The most distinctive residue at this site is a proline, the first in a proline-rich surface loop of the enamine deaminase RidA from Gammaproteobacteria. A helix runs into that loop, and a second loop, near the target's N-terminus, lies close by. The design facing them is a 76-residue minibinder.

Target sequence: MKIKHINPKTLFDSNPYAFTQVVVTKGKRMIHCSGQTACDKKMNFVGVGDLAAQAECALANLGLALAAAGAGPEHVARIRMYVVQYKPDYLPIIGAAIGKFFAPHPPPANTLIGVQSLALPEFMIEIEATAVID

Starting binder: DPTLKATDAPGLTAKVKYFKVKGKPIAAKFMLYDEDDNLLPGQVVVDKKKGESVEDLAKRLAAAASKAFGVKVVLV

This is the structural model for those sequences.
Amino acid sequence: MKIKHINPKTLFDSNPYAFTQVVVTKGKRMIHCSGQTACDKKMNFVGVGDLAAQAECALANLGLALAAAGAGPEHVARIRMYVVQYKPDYLPIIGAAIGKFFAPHPPPANTLIGVQSLALPEFMIEIEATAVID
Amino acid sequence: DPTLKATDAPGLTAKVKYFKVKGKPIAAKFMLYDEDDNLLPGQVVVDKKKGESVEDLAKRLAAAASKAFGVKVVLV
């Protein structure tokens, strides 16, 4: 499996903001992870009202989903993040969480979108991913 | 906010990102770029501890970055 992280000089440097402008992958298998939310395996809510705790939990669950397919954070080509009633004050919290989860590897491509609601009202953030392995 | 420098790595450029909520850092990230502005692998992120000064946060980041990249990273 080969992964290339490209921040072309024609676009702004996205690395401080915890994403890469372009990610190119070459591998045998694509892994599609369902969106992960802040809950445990019994569906108990984690970090209700606390975006930082929810982002950490959702990313930890994403790590478990990746591991089930034989992948890790280094194999993730892109993520998408859905944040309930997003406001700019959330960005540093989310950026720190992404940075910690993917370090020491370069960050994946990302789309971050505010949404009206998620499947349950306690969830503030949902994170899906696509990864590639051989 | 404190800056960091890689003192024994000529031609490399260090950048620090402080993630801030309401002007207060909650975490910091260290990045190292080669002479062609390519990001080097080994990025480091540390959470700010409760009650920790931004200077002490920067010192902990510098220590972690020194270990991760195998170079001397210091507060400037």

That proline is the target's P104, which hydrogen bonds backbone to backbone with the binder's G42 and Q43. The binder's strands also cover the target's helix from P92 to K100 and its loop around D13, N15 and P16. Nothing here is measured: the structures are computed, and every effect on binding is a judgment of the modelled interface. Each round mutates the running best, beginning with the starting binder.

## Round 1: K17->I and P41->K

Against the running best, the variant with K17->I and P41->K wins on predicted affinity. Binder position 17, on strand 2, rests against the target's P16 as either residue, but isoleucine offers the proline ring a compact, uncharged partner. On strand 4, P41 only grazes the target's P104, whereas K41 lies along both P104 and H105. The binder's L39 also picks up the target's P106. Either mutation could be responsible, and both are carried forward.

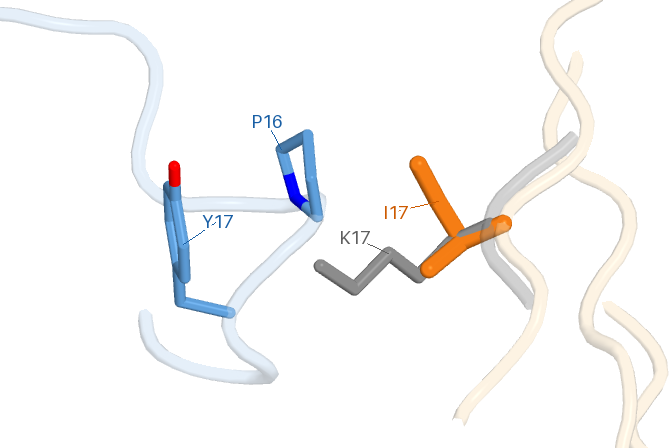
K17->I beside the target's P16 and Y17, with the old side chain in gray, the new one in orange and target residues in blue. In every panel, a dashed line is a polar contact in that particular model; some don't hold up in repeat predictions, and the text doesn't count them.

## Round 2: Q43->R

The predicted affinity conferred by Q43->R trails that of the running best by a wide margin. The binder's Q43, on strand 4, nestles against the target's A103 and P104 and hydrogen bonds to the backbone of P104 and H105. With arginine, no reliable bound structure emerges. A longer, charged side chain probably cannot fit a spot that suits a neutral amide. Q43 stays.

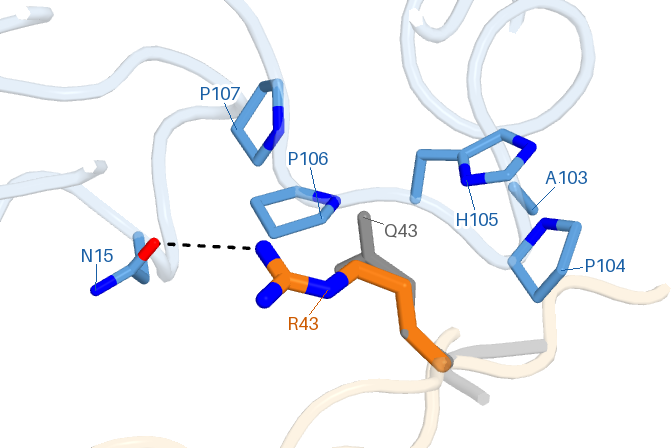
Q43->R with the target's N15 and the loop from A103 to P107.

## Round 3: G42->K

As for G42->K, the binder is expected to end up binding much worse. G42, on strand 4, makes a main-chain hydrogen bond with the target's P104, and the lysine variant has no trustworthy placement on the target. Glycine allows a close backbone approach, so a side chain here plausibly gets in the way. The mutation is dropped.

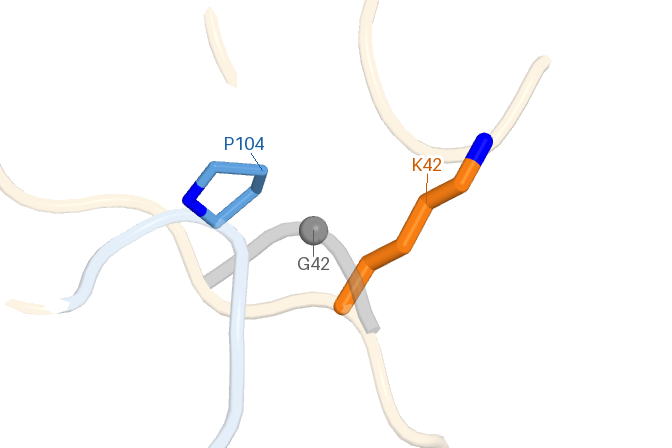
G42->K next to the target's P104.

## Round 4: K29->W

K29->W, applied to this binder, is predicted to bind the target far more loosely. K29, on strand 3, donates a hydrogen bond to the backbone of the target's N15, while tryptophan leans on the target's A18 instead. The binder's Y33 and N38 gain contacts with the target's N15 and K9, respectively. However, binder L39 loses the target's N15 and P106, and binder K41 loses P104. The rigid ring seems to force a poorer arrangement of its neighbors, and it is not kept.

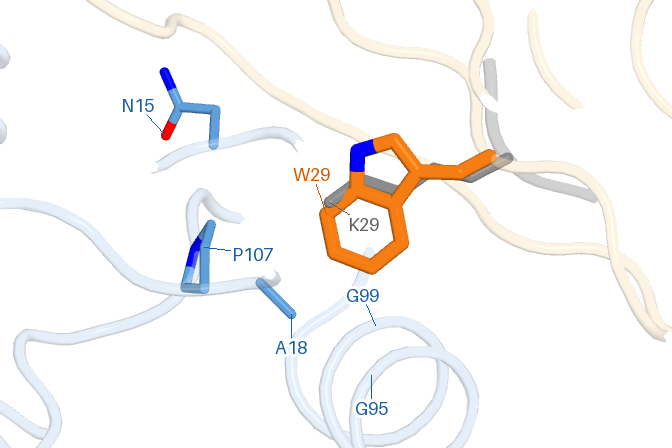
K29->W among the target's N15, A18, G95, G99 and P107.

## Round 5: I26->K

Against the running best, the I26->K variant loses heavily on computed affinity. The binder's I26, on strand 3, meets I93 of the target's helix in a simple hydrophobic pairing. With lysine, the modelled complex becomes too uncertain to interpret. The likely problem is a charge placed against a nonpolar patch, so isoleucine remains.

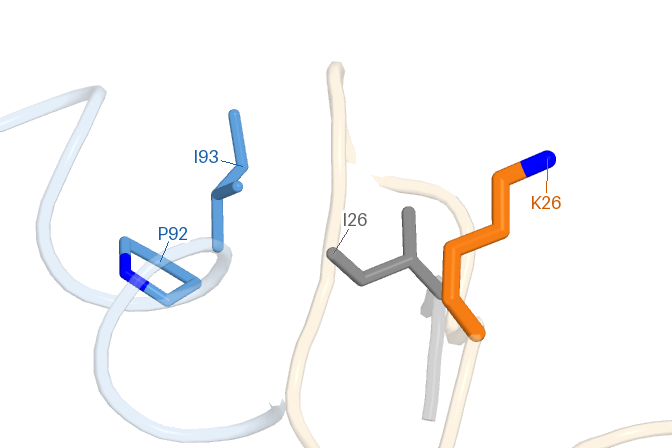
I26->K facing the target's P92 and I93.

## Round 6: D36->Q and D37->V

The modelled affinity conferred by D36->Q and D37->V falls short of the running best. In this binder loop, D37 forms a salt bridge with the target's K9, which D36 just brushes. Neither replacement keeps a consistent contact. The binder's L40 takes over the target's N15 and P106 from L39, and binder K41 loses P104. Removing negative charge near a lysine is a reasonable explanation, though the two mutations cannot be separated. Both are discarded.

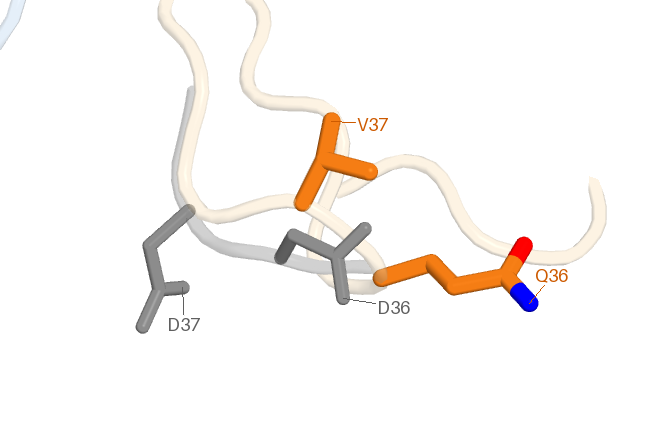
D36->Q and D37->V, with the old binder laid onto the new pose and no target residue close enough to draw.

## Round 7: L39->Q

With L39->Q, the binder ends up binding much worse in the prediction. L39 sits in a binder loop and spans the target's N15 and P106. Glutamine gives no credible docked structure. It may give up leucine's nonpolar contact without placing its amide anywhere useful, but there are no new contacts to check that against. The running best is unchanged.

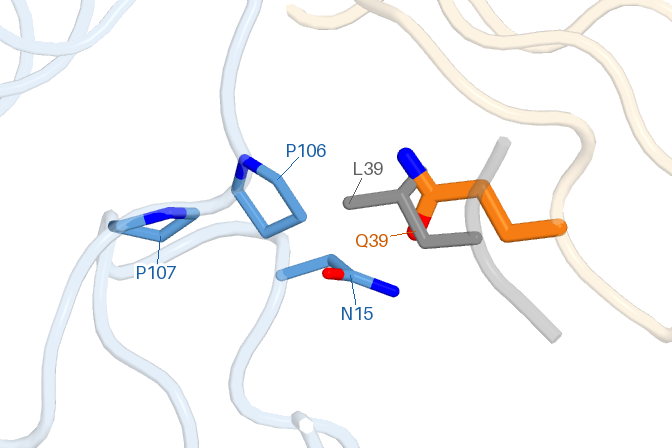
L39->Q near the target's N15, P106 and P107.

## Round 8: M31->I and Q43->R

M31->I and Q43->R, applied together, yield a far looser predicted binder. M31, on strand 3, lies across the target's N15 and P16, while Q43 holds the target's A103 to H105 segment. The double mutant finds no dependable binding position. Q43->R did the same alone, so this says little about isoleucine at 31, except that it does not rescue the arginine. Neither is kept.

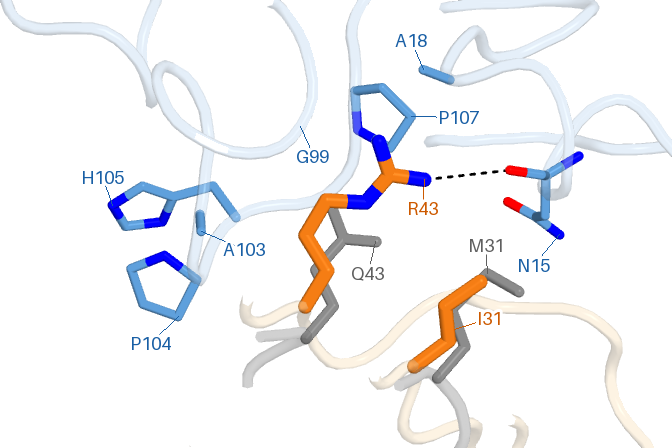
Q43->R and M31->I with the target's N15, A18, G99, A103, P104, H105 and P107.

## Round 9: F19->L

Against the running best, the F19->L variant loses on predicted affinity. The binder's F19, on strand 2, covers P92, G95 and A96 of the target's helix. Leucine keeps P92 and A96 but misses G95. The binder's V21 and I26 now reach the target's P92, and its K29 bonds to the backbone of P16, while its K41 loses P104. A glycine leaves a flat stretch of helix exposed, which a phenyl ring probably covers better than a branched chain. F19 is retained.

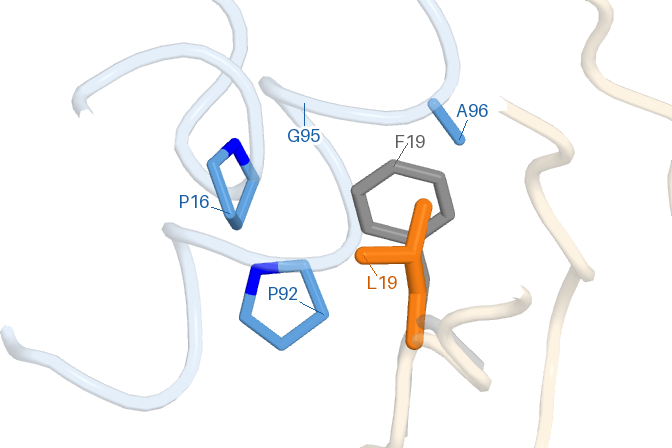
F19->L with the target's P16, P92, G95 and A96.

## Round 10: Q43->W

The affinity computed for Q43->W lies far below that of the running best. Tryptophan keeps the binder's contact with the target's A103 and P104, spreads onto G99, F102, H105 and P107, and hydrogen bonds to the backbone of P104 and H105. The only loss elsewhere is between binder L39 and target P106, so the contacts do not explain the size of the drop. Together with arginine, it suggests that this position takes larger residues badly, however much they touch. Q43 stays.

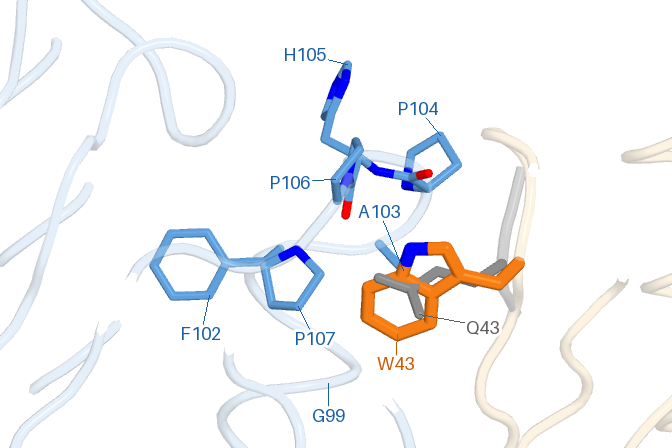
Q43->W against the target's G99 and the stretch from F102 to P107.

## Round 11: L39->N

As for L39->N, the binder is predicted to end up binding better. Where leucine lay on the target's N15 and P106, asparagine hydrogen bonds to the backbone of the target's N7. Nearby, binder N38 gains contact with N7 and a backbone hydrogen bond to N15, and binder Y33 also reaches N15. The binder gives up K41's contact and G42's hydrogen bond with the target's P104. Since glutamine fared so poorly, polarity alone is not the answer, and the shorter amide presumably has the right geometry for this rearrangement. N39 is carried forward.

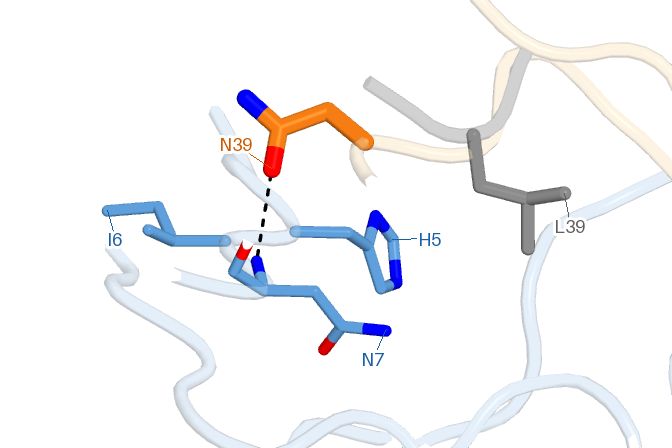
L39->N by the target's H5, I6 and N7, with the old binder laid onto the new pose.

## Round 12: I17->K

I17->K, applied to this binder, yields a looser binder in the model. Both residues touch the target's P16, and the visible losses lie on strand 4. There, binder Q43 loses its contact and hydrogen bond with the target's G99, and binder V45 leaves A96. This reversal isolates position 17 and suggests that isoleucine contributed in round 1, perhaps by seating the sheet better. I17 stays.

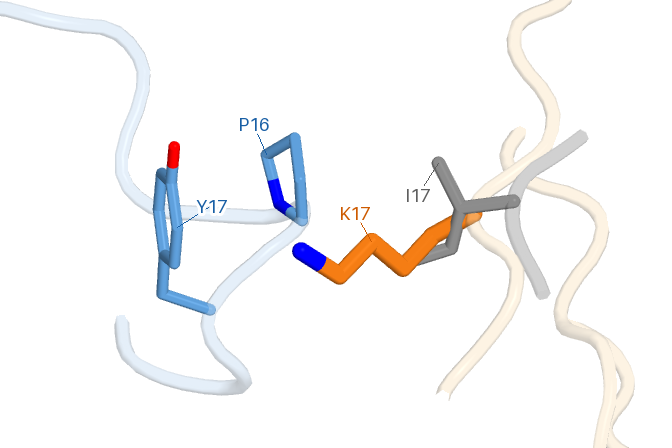
I17->K beside the target's P16 and Y17.

## Round 13: K29->M

Against the running best, the K29->M variant wins on predicted affinity. The binder gives up lysine's hydrogen bond to the backbone of the target's N15, and methionine only skims N15, A18 and G99. Binder N39 gains the target's I6 and binder V44 gains P104, while binder D36 loses its backbone hydrogen bond to K9. Methionine may spare the cost of partly burying a charge while staying slim and flexible, unlike tryptophan. M29 joins the running best.

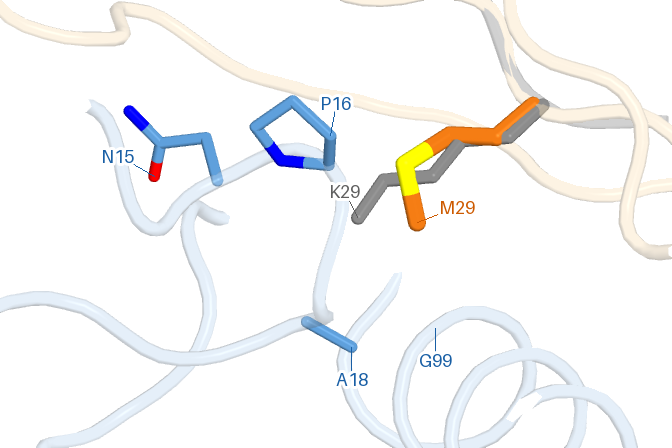
K29->M among the target's N15, P16, A18 and G99.

## Round 14: G42->S

The predicted affinity conferred by G42->S trails that of the running best. The binder's G42 now sits lightly against the target's P104, H105 and P106, and serine grazes only P104. Binder V44 loses P104, although binder D36 recovers its bond to the target's K9. As with lysine, the inference is that a side chain interferes with the approach to this loop. Glycine is kept.

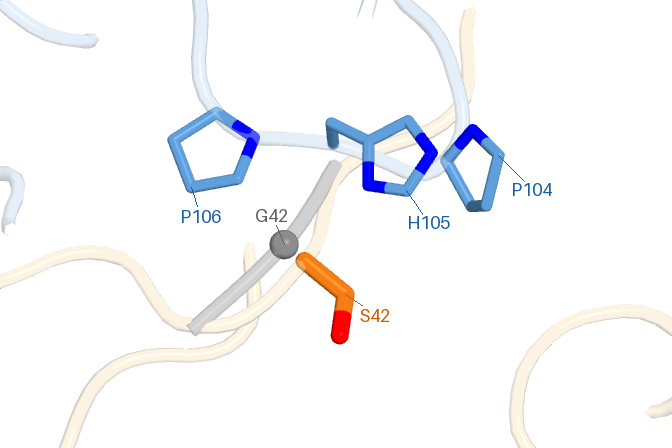
G42->S next to the target's P104, H105 and P106.

## Round 15: F19->I and A27->G

With F19->I and A27->G, the binder is expected to end up binding worse. Like leucine, isoleucine at 19 holds the target's P92 and A96 but misses G95. On strand 3, the binder's faint contact from A27 to A96 disappears with glycine, which may also loosen the strand. The blame cannot be divided, though the result agrees with round 9. Both mutations are dropped.

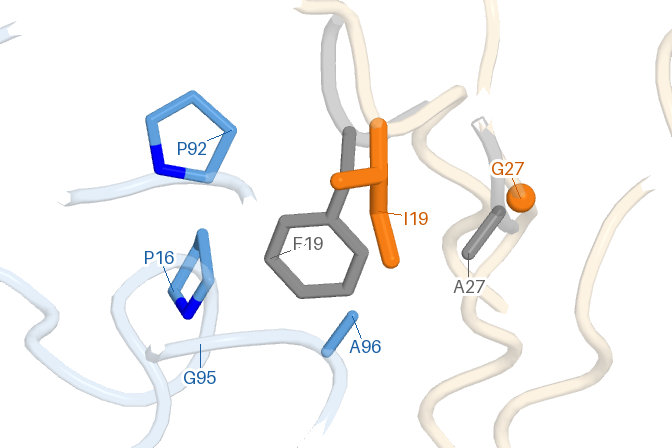
F19->I and A27->G with the target's P16, P92, G95 and A96.

## Round 16: I17->V

I17->V yields a binder predicted to be about equivalent to the running best. Valine still rests on the target's P16, and the binder's M29 now touches that proline too. A branched, nonpolar side chain appears to be enough, with or without isoleucine's extra carbon. With no gain, I17 remains.

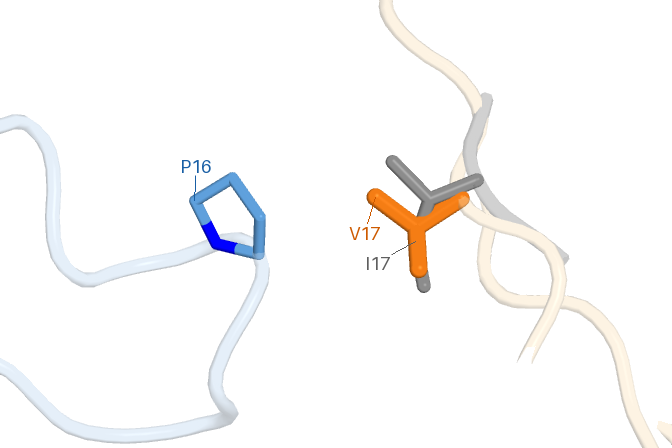
I17->V against the target's P16.

## Round 17: F19->W and V45->F

Against the running best, the variant with F19->W and V45->F loses by a large margin on computed affinity. W19 keeps the target's P92, G95 and A96 and extends to its Y17 and A18. F45, on strand 4, meets the same target residues as valine: A96, G99 and K100. Binder I26 shifts from the target's I93 to A96, and binder Q43 loses its hold on G99, despite gains from binder D36 to K9 and binder N38 to D13. The added bulk may prop the sheet away from the helix, but neither mutation is tested alone. Both are rejected.

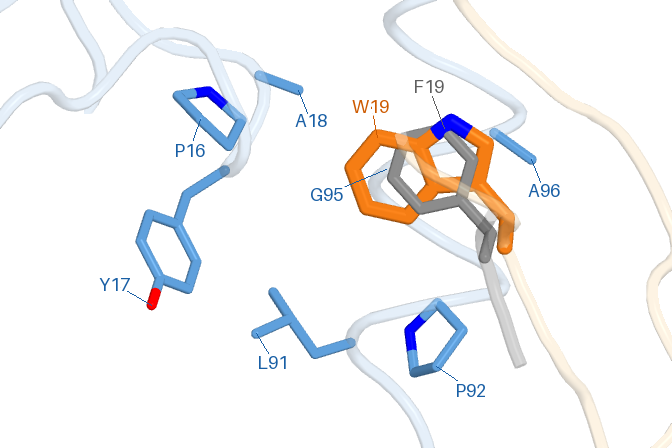
F19->W with the target's P16, Y17, A18, L91, P92, G95 and A96.

## What this target wants

The overall best is the design from round 13, carrying K17->I, K29->M, L39->N and P41->K. It is predicted to bind far better than the starting binder, with a confidently modelled interface.

Final binder: DPTLKATDAPGLTAKVIYFKVKGKPIAAMFMLYDEDDNNLKGQVVVDKKKGESVEDLAKRLAAAASKAFGVKVVLV

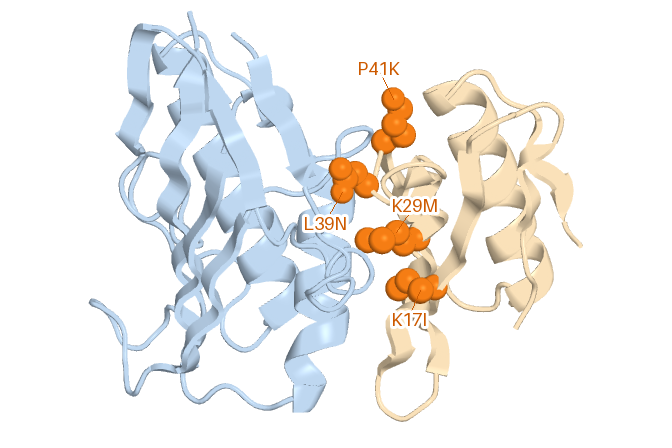
The whole final complex, with the target in pale blue, the binder in pale orange and side chains that differ from the start as orange spheres.

Over the target's helix, the predictions favor a close-fitting nonpolar face: phenylalanine at binder position 19 on P92, G95 and A96, and isoleucine at 26 on I93. The binder's V21 and V45 complete that face, flanked by salt bridges from binder K22 to target D89 and binder D47 to target K100, though none of these is varied alone.

At the target's proline-rich loop, the predictions favor glycine at binder position 42 and glutamine at 43, which hydrogen bonds to the backbone of G99, P104 and H105. The binder's V44 and F69 also lie against P104. Toward the target's N-terminus, they favor isoleucine or valine at binder position 17 on P16, methionine at 29, and asparagine at 39 to reach the backbone of N7. The binder's M31 and L40 cover the target's N15, and its Y33 hydrogen bonds to D13.

The things to avoid are lysine at binder positions 17 and 26, a side chain at 42, glutamine at 39, leucine at 19, tryptophan at 29, larger residues at 43, and replacing both aspartates at 36 and 37. Across this surface, the predictions favor a snug fit over a bigger side chain that touches more of the target.